Side-chain choices for an antibody against a DUF1488 protein

This site asks an antibody to cover nonpolar surface while accommodating acidic and basic side chains right beside it, along with loops whose exposed backbone needs hydrogen-bond partners. It belongs to a DUF1488 family protein from Paraburkholderia, and the binder is an antibody Fv. Every structure and every change in binding described here comes from prediction, not measurement.

Target sequence: MDSTFAADVSLSADGKLVLFFISAHNQSVQCSISREALEQHFWLPAGANDARTLKAFADGRQRITAAAERRMLKSSGAPIALNTAEFARQ

Starting design: VH: QVQLVQSGAEVKKPGASVKVSCKASGYTFTDSLIHWVRQAPGQGLEWMGYILMSYGFKNYHQNFKDRVTMTRDTSISTAYMELSRLRSDDTAVYYCARVDLDDVYGHAMDPWGQGTTVTVSS VL: DIVMSQSPSSLSASVGDRVTITCKSSQSLYNSDSKKNLLAWYQQKPGKSPKLLIYWADKLESGVPDRFSGSGSGTDFTLTISSLQPEDFATYYCQQGRPRRTFGQGTKLEIK

Predicted starting complex, target first:
Amino acid sequence: MDSTFAADVSLSADGKLVLFFISAHNQSVQCSISREALEQHFWLPAGANDARTLKAFADGRQRITAAAERRMLKSSGAPIALNTAEFARQ
Amino acid sequence: QVQLVQSGAEVKKPGASVKVSCKASGYTFTDSLIHWVRQAPGQGLEWMGYILMSYGFKNYHQNFKDRVTMTRDTSISTAYMELSRLRSDDTAVYYCARVDLDDVYGHAMDPWGQGTTVTVSS
Amino acid sequence: DIVMSQSPSSLSASVGDRVTITCKSSQSLYNSDSKKNLLAWYQQKPGKSPKLLIYWADKLESGVPDRFSGSGSGTDFTLTISSLQPEDFATYYCQQGRPRRTFGQGTKLEIK
Repeated sequence: MDSTFAADVSLSADGKLVLFFISAHNQSVQCSISREALEQHFWLPAGANDARTLKAFADGRQRITAAAERRMLKSSGAPIALNTAEFARQ
Repeated sequence: QVQLVQSGAEVKKPGASVKVSCKASGYTFTDSLIHWVRQAPGQGLEWMGYILMSYGFKNYHQNFKDRVTMTRDTSISTAYMELSRLRSDDTAVYYCARVDLDDVYGHAMDPWGQGTTVTVSS
Repeated sequence: DIVMSQSPSSLSASVGDRVTITCKSSQSLYNSDSKKNLLAWYQQKPGKSPKLLIYWADKLESGVPDRFSGSGSGTDFTLTISSLQPEDFATYYCQQGRPRRTFGQGTKLEIK
């Protein structure tokens, strides 16, 4: 489960997204989470560098993976883009 | 003092592999990315990729993607870069360089290791 | 990849001269989150590793003499040495700070 994380987690070219994959039925589904979502829900300071951004993603990976899996239930294999609304509760 | 100390020079034949080490001291190792950059004789700096020290997330430049492996051992604060299927144009000085989680320097690399000369000759 | 173009490729100058090195990127390096430009300058002397001079385009690293300065925004950046000293012989590189780092080809500074 977590080995897929270590192999396939990167930043987008502009640094505004963390790119990752989740596995379902012999398929990898491409996912992203916005920097804004990490800032609002995963303790990432505004303007943080790439090291801090990747660490914030990694620390929050259980919540982020769960959100992506929920979206996958509604998707037919299209890429999943997680934004701030995905993590709004209470 | 924040420091990156690299392994010594290597002479290799074409087709071999080389593994360069980069030992960190003076800071919390897991609070960093290590970038690998090489410089062929008389040439400029060529970015190879990075690895996140805490979780091992990595991103390789496409020119090296099929031949490079970046790893780390957090118990000894050491990053590694292995380049396989060496050819003569891989002759270069290989540097490790740090980007810290602390945003003071943003995305700049500081410090750099002293460099490891790898010579590939037939 | 973001292409970083430095000019000139080499430069001869005398001690005391004002030296300007330019760096152009193929894409804007302005980061709206940090409100800063992701551009660094390095000095490299023969046989040595690069040394950080300037980060965020215009911030001087600790211990670097104040004759060095950086300026610019977006795609156009300059490194200026206000009064060249003998120890400033080196090759200078700009570096863009997007996740997939790239460097300018370098500017070799020689004394006349």

Residues are numbered sequentially along each chain, not by an antibody scheme. At the start, CDR-H2 lies against target F5, V9 and the helical stretch from L54 to D59, CDR-H3 meets the region around target N49, and CDR-L3 reaches target L11, D14 and D50. Each design is made from, and compared with, the best so far, called the reference.

If heavy F57I and light R101V are made together, the antibody is predicted to bind the target about equally well. In CDR-H2, isoleucine keeps the phenylalanine's contacts with target F5, V9, F57 and A58 but gives up A6 and L54. In CDR-L3, valine loses the salt bridge to target D50, while elsewhere heavy Y50 gains a hydrogen bond to the target V9 backbone. Gains and losses may offset each other. Neither mutation is kept.

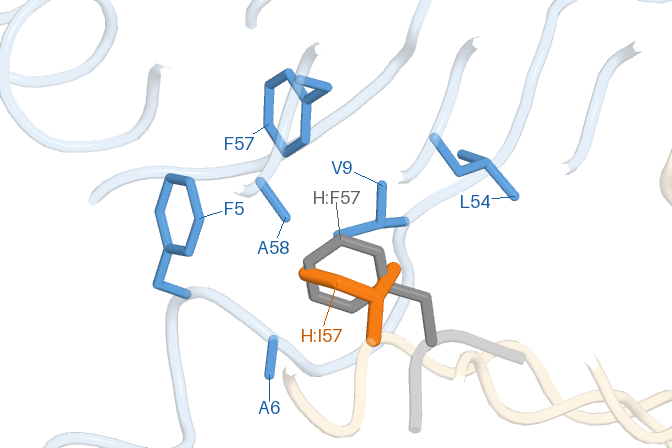
Heavy F57I among target F5, V9, L54, F57 and A58, with the old side chain gray, the new one orange and target residues blue. Each close-up shows one of several predicted models, with close polar atoms joined by dashes; the text counts only contacts that most of the models share.

Light S34L, in CDR-L1, leaves the antibody about as good a predicted binder. Serine only grazes target G47, whereas leucine rests against it, and heavy F57 loses contact with target L54. A loop glycine probably offers too little surface to reward a larger hydrophobic group. The reference is unchanged.

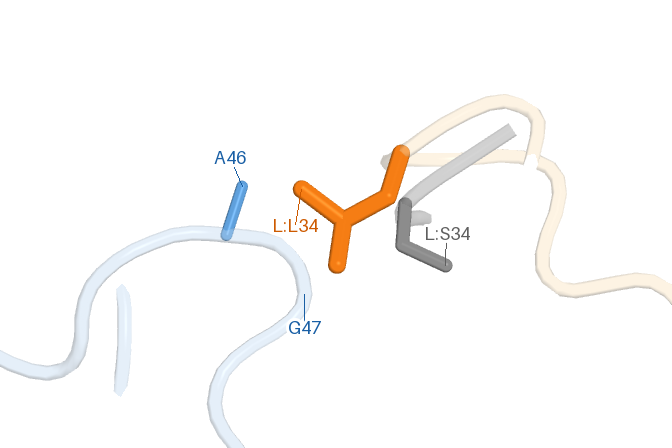
Light S34L beside target A46 and G47.

Following heavy S54D, the target is expected to be bound about as well as by the reference. This CDR-H2 position already touches target K55, and aspartate adds a salt bridge to it. The new charge also lies near target D59, so repulsion may cancel the attraction. Serine stays.

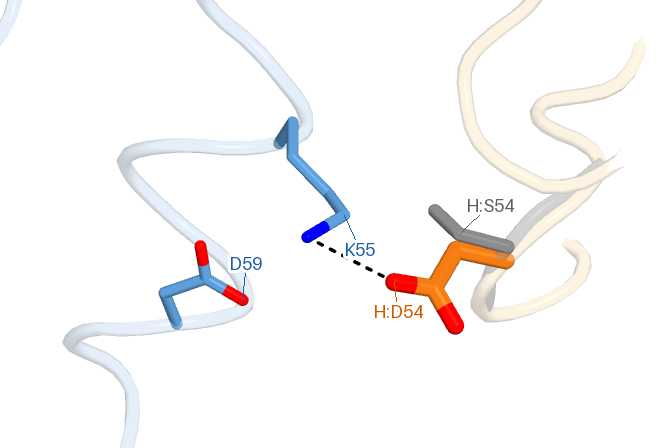
Heavy S54D with target K55 and D59.

In the presence of heavy V99Y, computed binding appears diminished. The CDR-H3 valine sits at the edge of contact with target N49, D50 and A51. The variant cannot be placed reliably, so its contacts are unknown, but a rigid ring may need more room than this position has. The mutation is dropped.

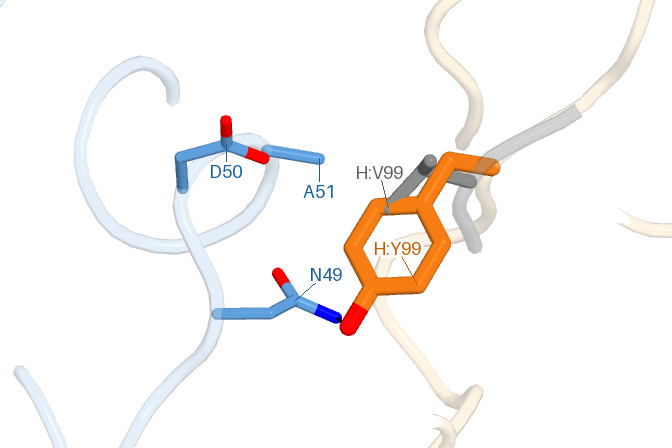
Heavy V99Y near target N49, D50 and A51.

The heavy Y50E design, set against the reference, is predicted to be a far weaker binder. The CDR-H2 tyrosine lies against target L54, and no dependable arrangement of the complex emerges with glutamate. Trading an aromatic surface for a charge beside a leucine plausibly costs both packing and hydration. Tyrosine is retained.

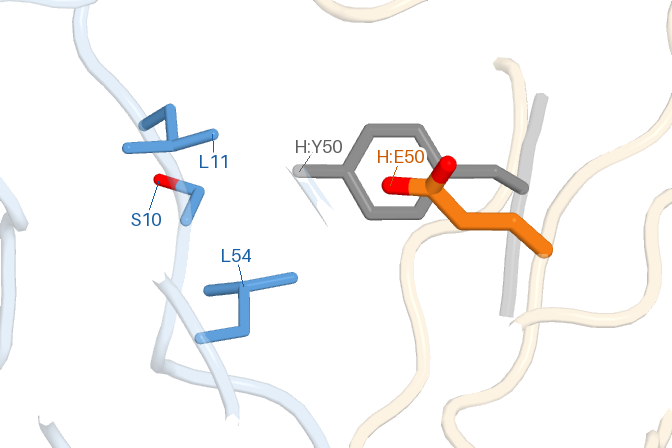
Heavy Y50E with target S10, L11 and L54.

If heavy L101A is made, the antibody is expected to bind better. In CDR-H3, leucine touches target A51, R52 and K55, and alanine keeps A51 and R52. Heavy S54 also loses target K55, while heavy Y55 gains target R61 and light S34 gains target G47. The smaller side chain may let the surrounding loops settle more comfortably. This design becomes the reference.

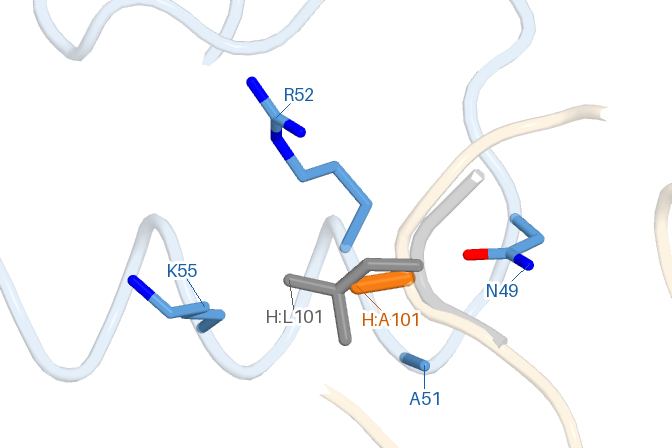
Heavy L101A with target N49, A51, R52 and K55.

Heavy H107R leaves the antibody a much weaker binder in the prediction. The CDR-H3 histidine fits against target N49 and D50, and the arginine variant yields no trustworthy structure. Although arginine could in principle pair with the aspartate, its length may be a poor match for the space. Histidine stays.

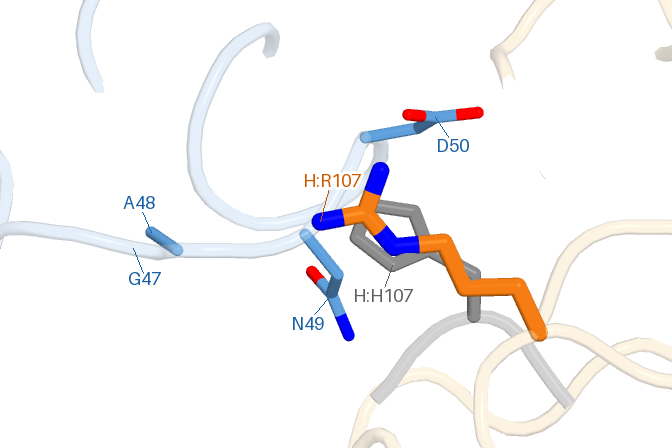
Heavy H107R beside target G47, A48, N49 and D50.

Following light R101F, the target is predicted to be bound far worse than by the reference. Phenylalanine cannot form the arginine's salt bridge to target D50, and its placement is uncertain. Valine also lost that bridge without an overall penalty, though alongside heavy F57I, so the trouble may lie in the ring's bulk more than in the missing charge. The reference stands.

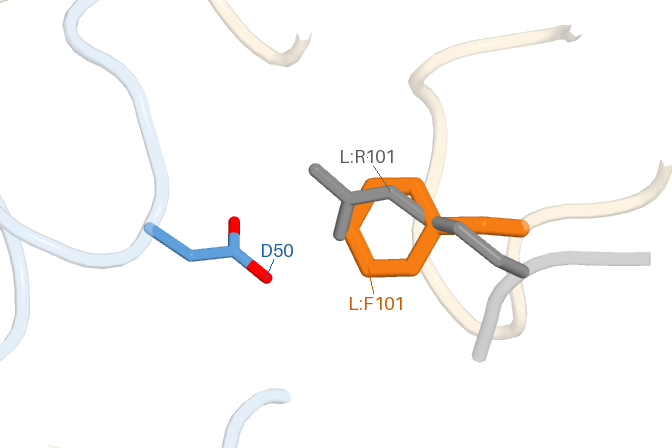
Light R101F with target D50.

With heavy L33E present, modelled binding appears greatly diminished. This CDR-H1 leucine rests on target D50 and A51 in the reference. The variant has no reliable geometry, but glutamate would probably bring a negative charge close to that aspartate while removing nonpolar contact. Leucine is retained.

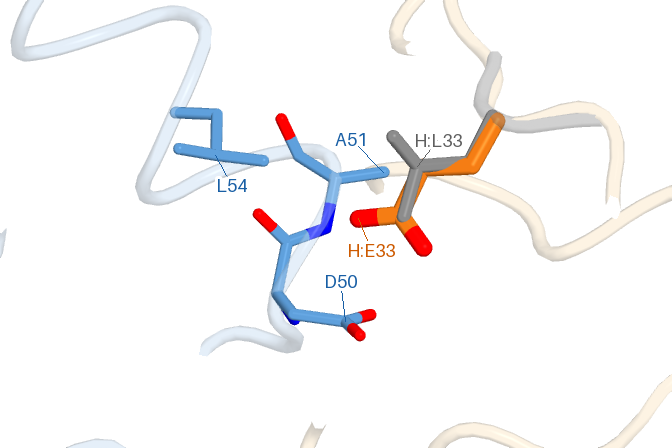
Heavy L33E, laid onto the earlier design's pose, with target D50, A51 and L54.

The light R101K design is computed to be roughly equivalent to the reference as a binder. Lysine makes the same salt bridge to target D50 as arginine, which suggests that either flexible, positively charged side chain fits here. Arginine remains.

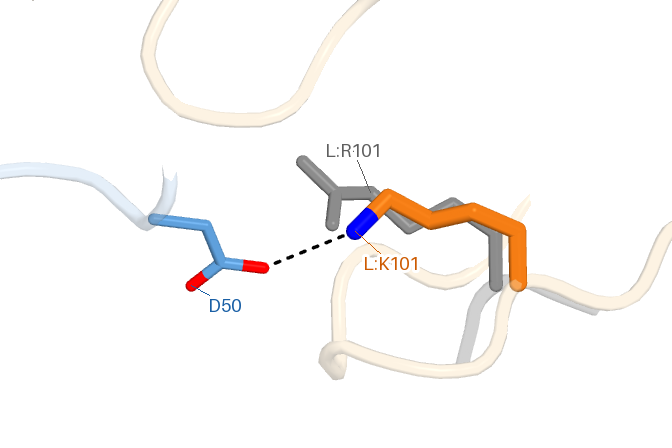
Light R101K with target D50.

If heavy F57I and light R98L are made together, the antibody is predicted to bind better. Isoleucine holds on to target F5, V9 and L54 while releasing A6, F57 and A58, and heavy Y55 loses target R61. In CDR-L3, both arginine and leucine only brush target A13 and D14. These contacts do not explain the gain, and neither mutation can be credited alone. Both enter the new reference.

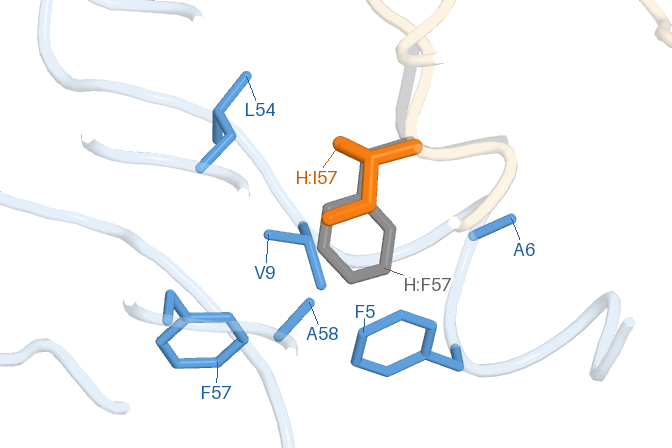
Heavy F57I among target F5, A6, V9, L54, F57 and A58.

Heavy L33I with heavy G56I leaves the antibody a far weaker predicted binder. Heavy position 33 keeps target A51 but trades D50 for L54. In CDR-H2, the glycine lies just within reach of target A6, and its replacement finds no lasting partner. Heavy Y55 loses its hydrogen bond to target D59, heavy I57 loses target L54, and heavy D31 loses target K55. Branched side chains may distort these loops, though the two effects cannot be separated. Both mutations are dropped.

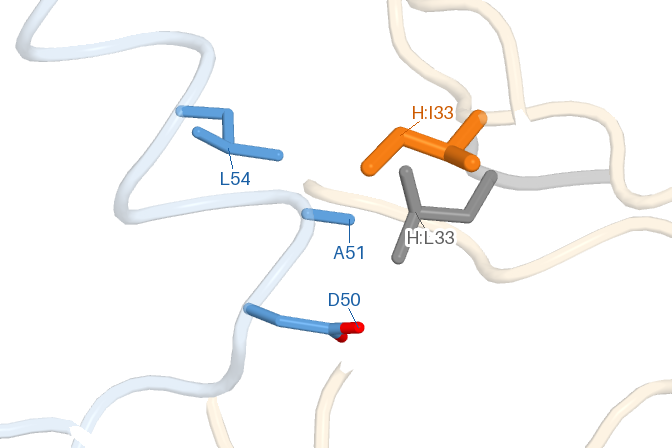
Heavy L33I with target D50, A51 and L54.

Following heavy Y55N, the target is expected to be bound much less well than by the reference. The CDR-H2 tyrosine lies across target F5, A58 and D59 and hydrogen-bonds to D59. The variant's contacts cannot be assigned, but asparagine is probably too short to supply both the surface and the bond. Tyrosine stays.

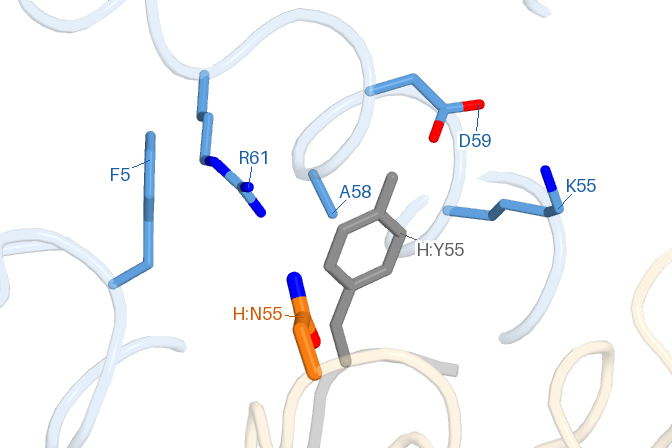
Heavy Y55N with target F5, K55, A58, D59 and R61.

In the presence of heavy V99E, predicted binding appears essentially unaffected. Where valine makes only marginal contact, glutamate presses against target N49 and A51 and hydrogen-bonds to the backbone of D50 and A51. Heavy D103 also gains hydrogen bonds to target N49. This flexible side chain seems to fit more readily than tyrosine, but placing its charge near target D50 may use up the benefit. The reference keeps valine.

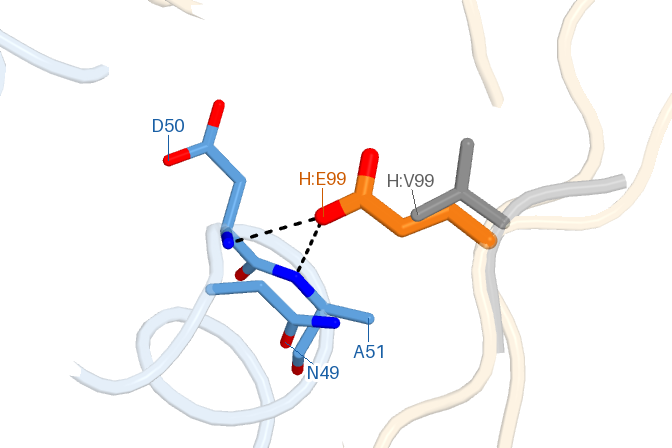
Heavy V99E near target N49, D50 and A51.

The heavy G106N design, set against the reference, is predicted to be a stronger binder. Both residues hydrogen-bond to target N49 through the CDR-H3 backbone, so the direct contact does not explain the result. Elsewhere, heavy L33 gains target L54, heavy L52 gains target K55, and heavy Y50 bonds to the target V9 backbone. Replacing glycine may restrict the loop and help seat its neighbors. This design becomes the reference.

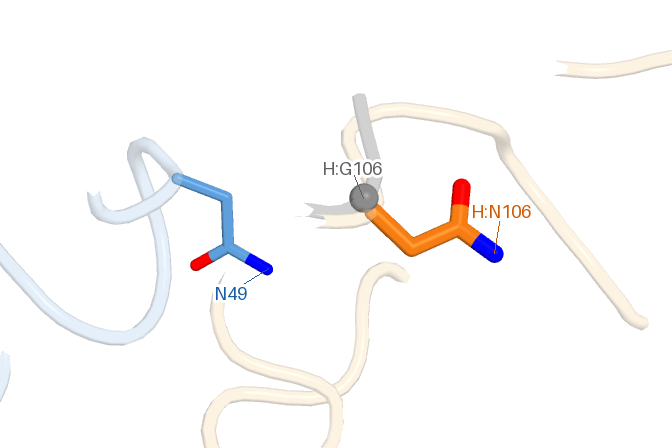
Heavy G106N beside target N49.

If heavy Y55N and heavy Y105L are made together, the antibody is expected to bind far worse. In the reference, heavy Y55 touches target A58, D59 and R61 and hydrogen-bonds to D59, while heavy Y105 in CDR-H3 covers target P45, G47 and A48. The variant gives no convincing complex. Heavy Y55N was very damaging alone and could account for this, leaving the effect of heavy Y105L unknown. Neither is kept.

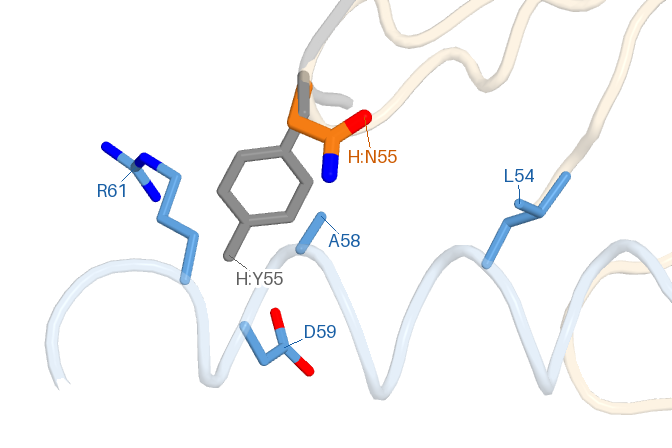
Heavy Y55N, laid onto the earlier design's pose, with target L54, A58, D59 and R61.

The best design in the series carries heavy F57I, L101A and G106N with light R98L. It is predicted to bind far better than the start, and its interface is modelled with confidence.

Final design: VH: QVQLVQSGAEVKKPGASVKVSCKASGYTFTDSLIHWVRQAPGQGLEWMGYILMSYGIKNYHQNFKDRVTMTRDTSISTAYMELSRLRSDDTAVYYCARVDADDVYNHAMDPWGQGTTVTVSS VL: DIVMSQSPSSLSASVGDRVTITCKSSQSLYNSDSKKNLLAWYQQKPGKSPKLLIYWADKLESGVPDRFSGSGSGTDFTLTISSLQPEDFATYYCQQGLPRRTFGQGTKLEIK

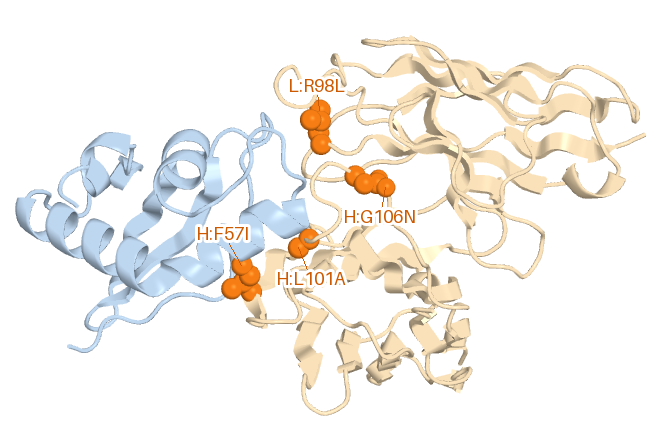
The whole final complex, with the target pale blue, the antibody pale orange and side chains that differ from the start as orange spheres.

For this target, the predictions favor an interface carried mainly by the heavy chain. Heavy L33, Y50, L52 and I57 supply nonpolar or aromatic surface around target L54, and heavy Y55 supplies a ring and a hydrogen bond at target D59. CDR-H3 holds target N49 largely through backbone hydrogen bonds, with a small alanine preferred at heavy 101, asparagine at 106 and histidine at 107. Arginine or lysine suits light 101, opposite target D50. Heavy I57 and light L98 are favored as a pair.

The predictions argue against glutamate at heavy 33 or 50, bulky rings at heavy 99 or light 101, arginine at heavy 107, asparagine at heavy 55, and isoleucines together at heavy 33 and 56. They also suggest little return from an added salt bridge or hydrogen bond when it brings a carboxylate close to target D50 or D59.